The target is a lipoate--protein ligase from Methanosarcinales, possibly a single domain of it.

Target sequence: MSRRIGLYKSRGGLIRCEVTLDRDRIRDIILSGDFFLYPEDALIHVTDALYGLSIRSREALVRAIENVYAEYGIISPGCEPADFVSAIRDAIKEENEGVTGEWMSGV

Starting antibody Fv, with VH and VL each numbered sequentially: VH: EVQLLESGGRLVQPGGSLTLSCAASGFTFNDYNMSWLRQAPGKGLEWVSGISWRLNRAYYAASVKGRFTISRDNSKNTLYLQMNSLTADDTAVYYCAKGADPADQFSYLDYWGQGTLVTVSS VL: DIQMTQSPSTLSASVGDRVNITCRASQSIIDSLAWYQQKPGKAPKFLMYKGSNLHTGVPSRFSGSGSGTEFTLTISSLQPDDFATYYCQHTLLAPMTFGQGTKVEIK

All structures and effects described here are computed, and none is measured by experiment.

## Step 1: VH F106H and VL L92Y

VH F106, in CDR-H3, rests against the target's L53, and VL L92, in CDR-L3, against its A60. With VH F106H and VL L92Y, the predicted affinity falls sharply, and the starting design remains the current lead. The variant has no reliable pose. Both substitutions bring polar groups to nonpolar contacts, but their effects cannot be separated.

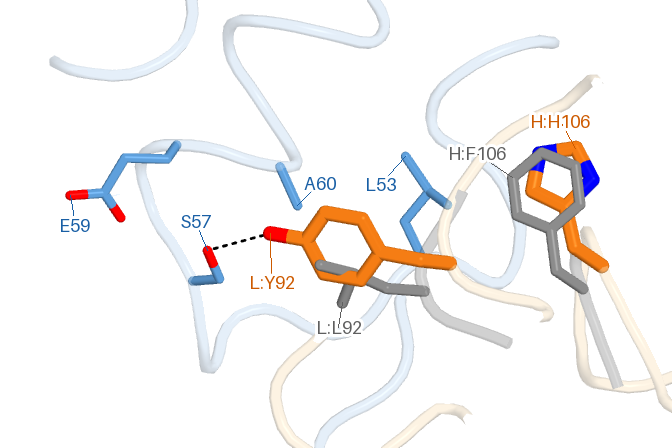
VH F106H and VL L92Y near target L53 and A60, with old side chains gray, new ones orange and target residues blue. Throughout, dashed lines are the polar contacts of just the one model drawn; the text follows the consensus of the predictions, so the two can differ.

## Step 2: VH Q105Y

VH Q105 lies against the target's G52 and L53, and its backbone hydrogen-bonds to that of G52. Once Q105Y is introduced, the design is predicted to be a much weaker binder, with no dependable placement on the target. A rigid ring may not fit where the two backbones approach so closely.

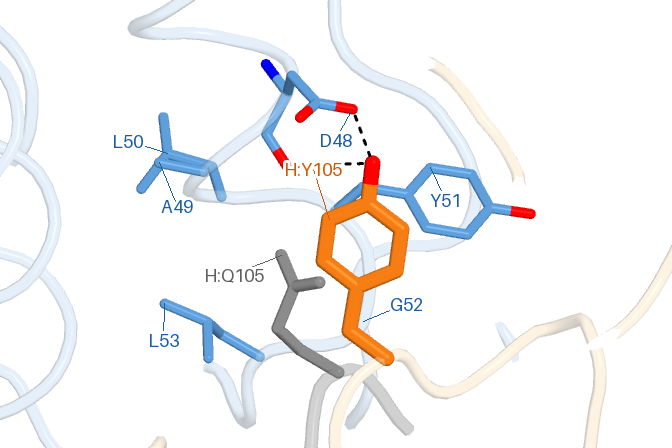
VH Q105Y beside target residues D48 to L53.

## Step 3: VH P102S and VL I30Y

VH P102 grazes the target's Y51, while VL I30, in CDR-L1, sits against its loop residues R56 and S57. Together, VH P102S and VL I30Y destabilize the modelled complex. Both new residues keep the same partners, so the contacts do not explain the loss, and neither substitution can be singled out.

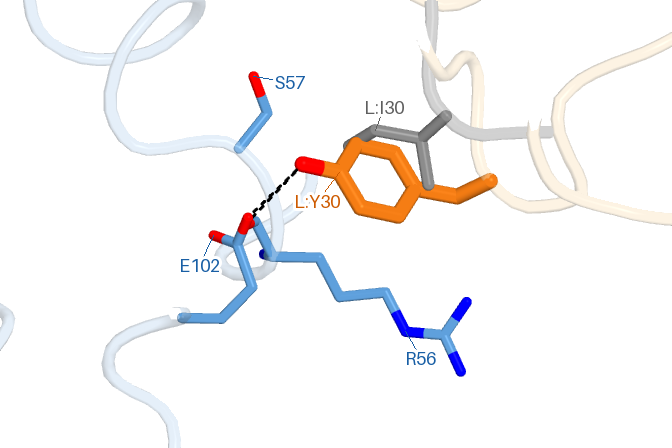
VL I30Y with target R56, S57 and E102.

## Step 4: VH P102L

VH P102L alone replaces the proline that brushes target Y51. The predicted result is a large loss of binding, and the complex cannot be modelled with confidence. Since proline contributes so little contact, its value may lie in constraining the CDR-H3 backbone.

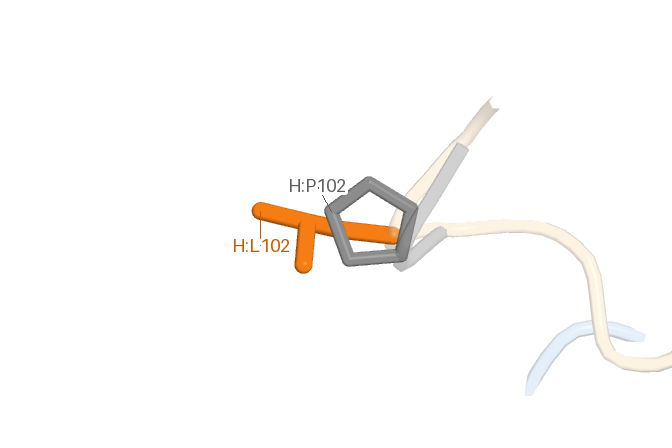
VH P102L, with no target residue near enough to draw.

## Step 5: VL I30T

VL I30T puts a smaller, polar side chain in place of the isoleucine touching target R56 and S57. Grafting it onto the current lead improves the predicted grip, and the substitution is carried forward. T30 stays against R56 but no longer touches S57. Threonine keeps isoleucine's branching and adds a hydroxyl, which plausibly suits this polar loop.

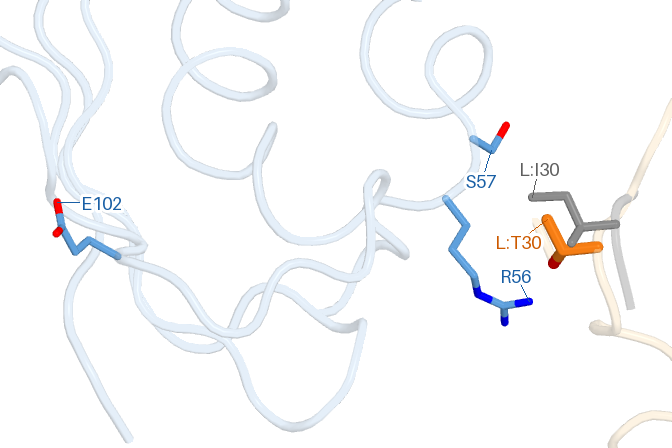
VL I30T with target R56, S57 and E102.

## Step 6: VH A103E

VH A103 only skims the target's Y51 and G52. Engineered into the current lead, A103E loosens predicted binding. The glutamate lies against target R27, forms a salt bridge with it and hydrogen-bonds to Y51, but VH W53 loses its contact with Y51. The new bonds may not repay that lost packing and the cost of stripping water from a charge.

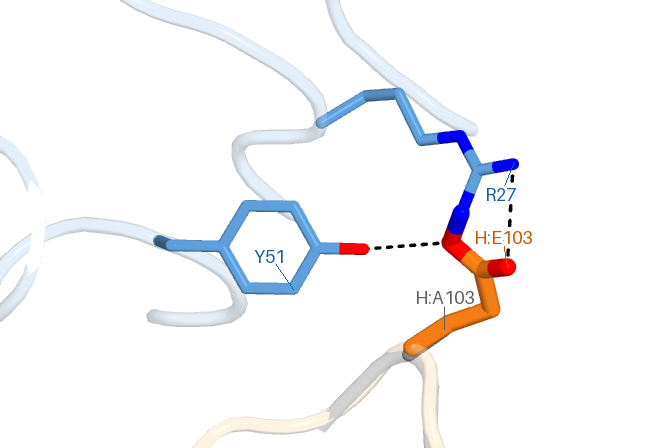
VH A103E with target R27 and Y51.

## Step 7: VL L92V and VL L93K

VL L92 and L93 both touch A60 on a target helix, and L93 also reaches R63. With L92V and L93K, the computed affinity drops steeply, and no credible pose emerges. Valine may be too short to reach A60, or lysine may be repelled by R63. The pair cannot distinguish these explanations.

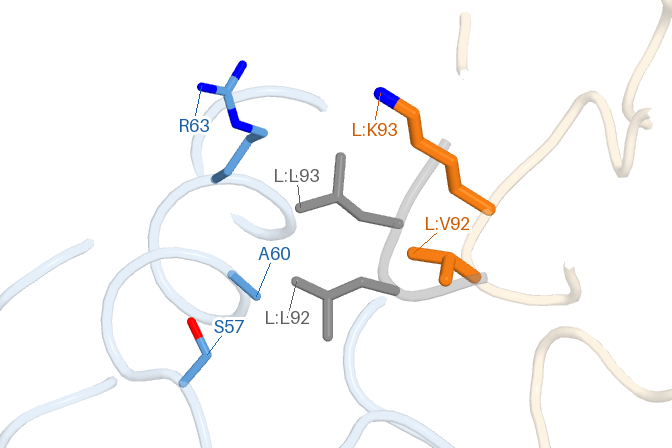
VL L92V and L93K with target S57, A60 and R63.

## Step 8: VH A103G

VH A103G removes the methyl group from the alanine lying just within reach of target Y51 and G52. The design becomes a weaker binder in the prediction. G103 grazes only G52. VH Q105 gains a hydrogen bond to the target's Y51 backbone but leaves L53, and the VH F106 backbone gains one to target R25. With glutamate and glycine both faring worse, alanine seems to offer a useful balance of small size and backbone stiffness.

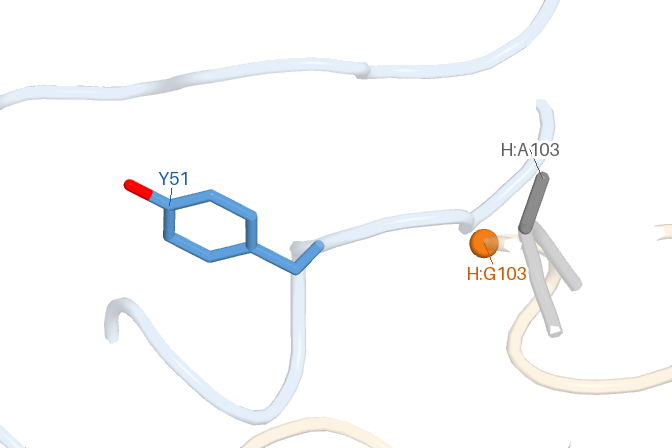
VH A103G beside target Y51.

## Step 9: VH R54Q and VH R57K

In CDR-H2, VH R54 and R57 both form salt bridges with the target's D48. R54 also leans on target Y51, and R57 hydrogen-bonds to target H45. R54Q and R57K together strongly destabilize the predicted complex, leaving its pose uncertain. Glutamine lacks the charge, and lysine offers fewer hydrogen-bonding options than arginine, so either could be responsible.

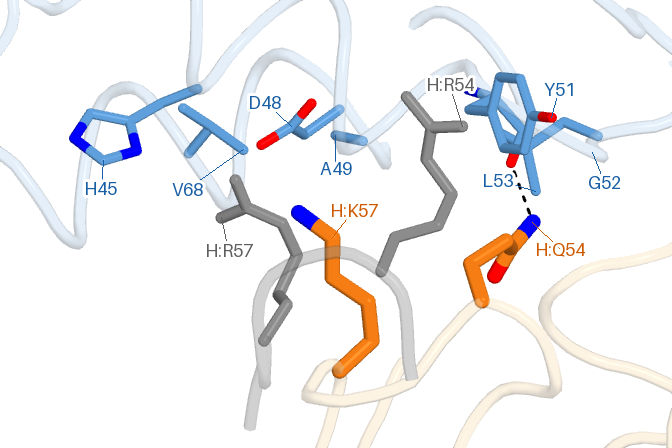
VH R54Q and R57K with target residues including H45, D48 and Y51.

## Step 10: VL L92H

VL L92H changes only the leucine resting on target A60. The prediction is a large loss of binding, with no trustworthy pose. A flat, polar ring is probably a poor partner for alanine's methyl group.

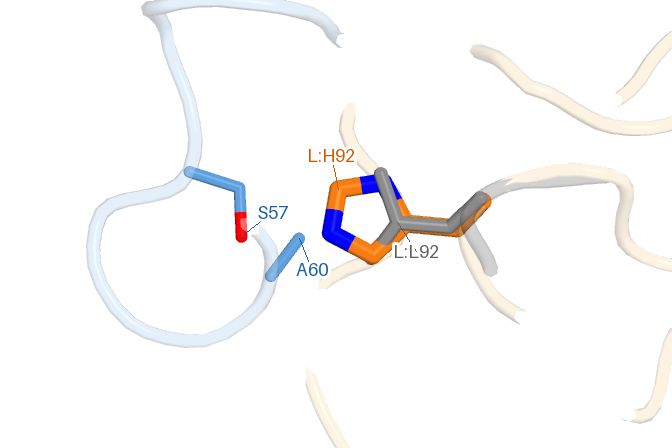
VL L92H laid onto the earlier design's pose, with target S57 and A60.

## Step 11: VL L92F

VL L92F gives that same contact with target A60 a larger nonpolar side chain. Grafted onto the current lead, it greatly loosens the predicted grip, and the pose is again unresolved. Hydrophobicity alone appears insufficient. Histidine and phenylalanine each fare badly alone, as do the pairs containing tyrosine and valine, which suggests that leucine's particular shape matters.

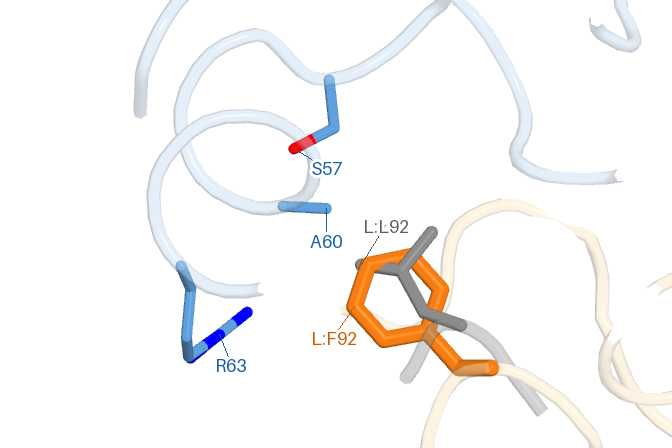
VL L92F with target S57, A60 and R63.

## Step 12: VL D31P and VL L93R

VL D31 forms a salt bridge with the target's R56, and VL L93 lies against its A60 and R63. Built into the current lead, D31P and L93R markedly loosen predicted binding, and no convincing pose is found. Proline cannot make the salt bridge and may distort CDR-L1, while arginine brings positive charge toward R63. Either or both could account for the loss.

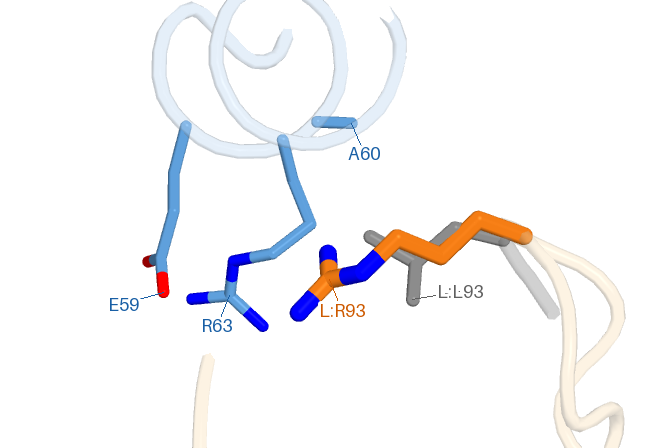
VL L93R laid onto the earlier design's pose, with target E59, A60 and R63.

## Step 13: VH P102L

VH P102L, which replaces the proline at the edge of target Y51, is now tried with VL T30 present. The predicted affinity again falls sharply. This time a pose is obtained, with L102 just brushing target R27. Leucine gains almost no packing, consistent with the idea that proline serves mainly to shape the loop.

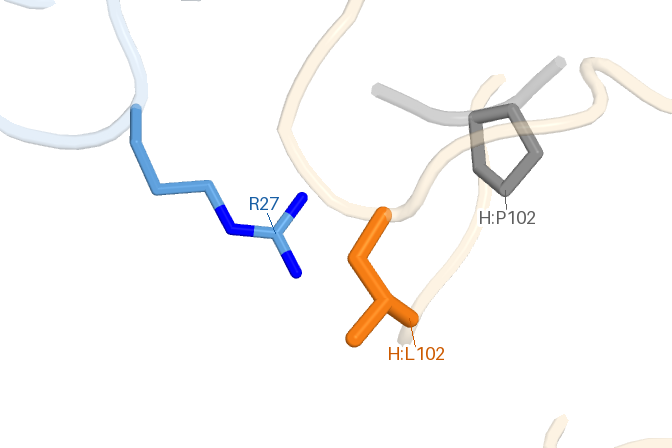
VH P102L near target R27.

## Step 14: VL D31E

VL D31E lengthens the acidic side chain paired with target R56. Once it is introduced, the design is predicted to bind about as tightly as before, and the current lead keeps D31. Glutamate preserves the salt bridge, so charge seems to matter more here than exact length.

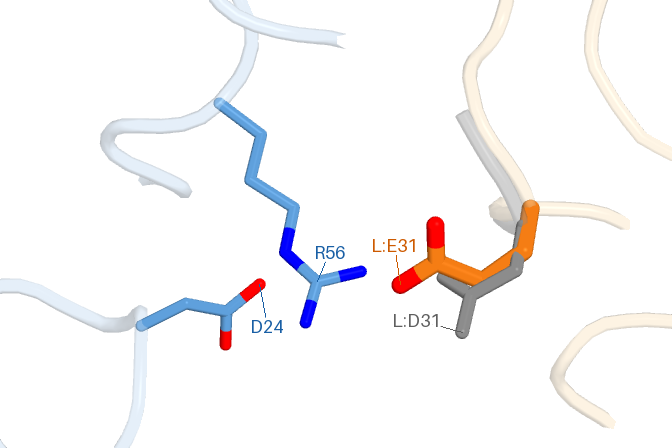
VL D31E with target D24 and R56.

## Step 15: VL S32R

VL S32, in CDR-L1, makes only glancing contact with R25 on a target strand. S32R severely destabilizes the modelled complex, and the binder has no well-defined placement. A long, positive side chain near target R25 and R56 probably brings both repulsion and crowding.

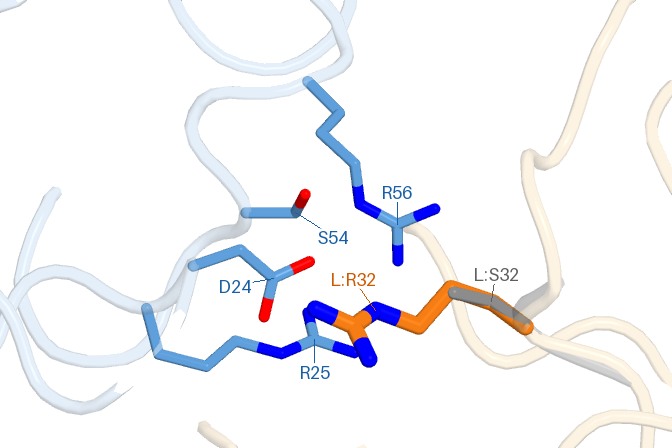
VL S32R laid onto the earlier design's pose, with target D24, R25, S54 and R56.

## Step 16: VH R57E

VH R57E reverses the charge of a residue that hydrogen-bonds to target H45 and forms a salt bridge with target D48. The computed verdict is a large loss, without a reliable pose. Glutamate would face the acidic D48 and nearby E71 of the target, so repulsion is the likely cause.

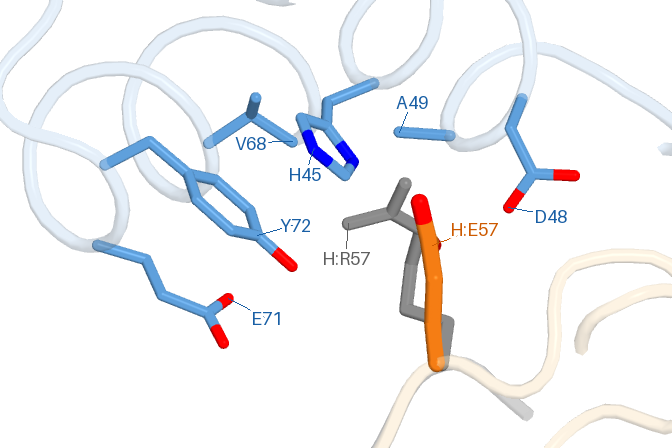
VH R57E laid onto the earlier design's pose, with target residues including H45, D48 and E71.

## Step 17: VH S52Q and VH L55N

In CDR-H2, VH S52 has no persistent target contact, and VH L55 rests on the target's D48. Grafting S52Q and L55N onto the current lead improves its predicted grip, and both are carried forward. N55 hydrogen-bonds to the D48 backbone, while Q52 finds no steady partner.

Neighboring contacts shift too. VH R54 trades its salt bridge with target D48 for one with D28 and bonds to the target's R27 backbone, and VH D101 pairs with target R23. VH W53 leaves target Y51, and VH R57 loses its bond to the target's H45 backbone. The gain may come from this rearrangement, and neither substitution can claim it alone.

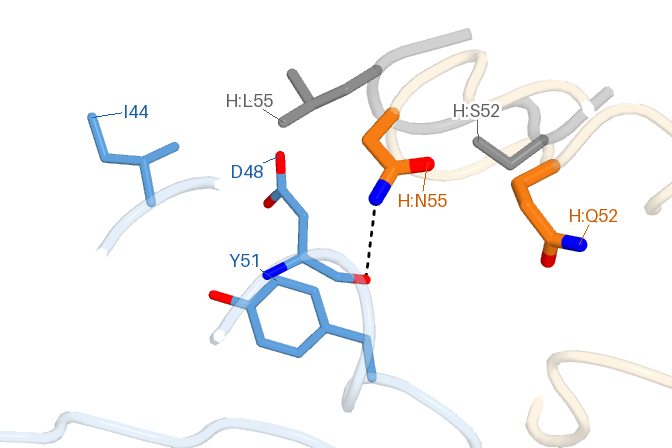
VH S52Q and L55N with target I44, D48 and Y51.

## Step 18: VL S32D

VL S32D places an acid where serine lightly touches target R25. Engineered into the current lead, it tightens predicted binding and is kept. D32 forms a salt bridge with R25. VH A103 also settles against R25, and VL L93 reaches target L53. In exchange, VH F106 leaves L53, VH Q105 loses hydrogen bonds to the target's A49 and Y51 backbones, and VL K50 nears the like-charged target R56. The opposite outcomes for aspartate and arginine suggest that charge complementarity governs this position.

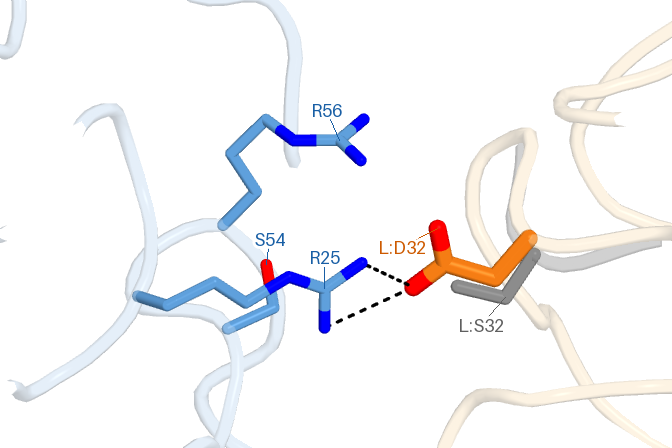
VL S32D with target R25, S54 and R56.

## What the target asks of a binder

The best design overall carries VH S52Q and L55N with VL I30T and S32D. It is predicted to bind far better than the starting design, with a confidently modelled interface.

Final sequence: VH: EVQLLESGGRLVQPGGSLTLSCAASGFTFNDYNMSWLRQAPGKGLEWVSGIQWRNNRAYYAASVKGRFTISRDNSKNTLYLQMNSLTADDTAVYYCAKGADPADQFSYLDYWGQGTLVTVSS VL: DIQMTQSPSTLSASVGDRVNITCRASQSITDDLAWYQQKPGKAPKFLMYKGSNLHTGVPSRFSGSGSGTEFTLTISSLQPDDFATYYCQHTLLAPMTFGQGTKVEIK

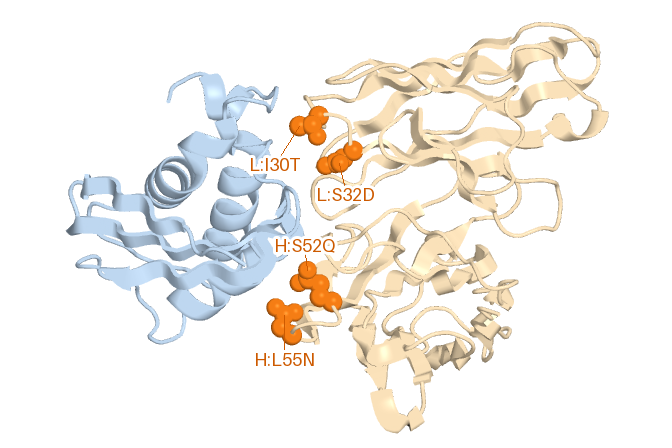
The whole final complex, with the target pale blue, the binder pale orange and side chains that differ from the start as orange spheres.

The predictions favor acidic side chains facing the target's R23, R25 and R56. VH D101 pairs with R23, VH D104 and VL D32 with R25, and VL D31 with R56, where glutamate serves about equally well. A small polar residue suits VL 30, whose threonine hydrogen-bonds to R56 in the final model.

The target's acidic residues favor arginines in CDR-H2. In the final model, VH R54 pairs with D28, while VH R57 lies against D48 and A49 and pairs with E71. Nearby, VH Q52 now hydrogen-bonds to the target's Y51 backbone.

Elsewhere, shape appears to matter most. The predictions favor leucines at VL 92 and 93 against the target helix bearing A60. In CDR-H3 they favor proline at VH 102, alanine at 103 and glutamine at 105, whose backbone bonds to target G52.

They disfavor rings at VL 92, tyrosine at VH 105, leucine at VH 102, a positive charge at VL 32 and a negative one at VH 57. Positive residues at VL 93 are also suspect, though tested only in pairs. Finally, as VH A103E shows, a new salt bridge does not by itself ensure better predicted binding.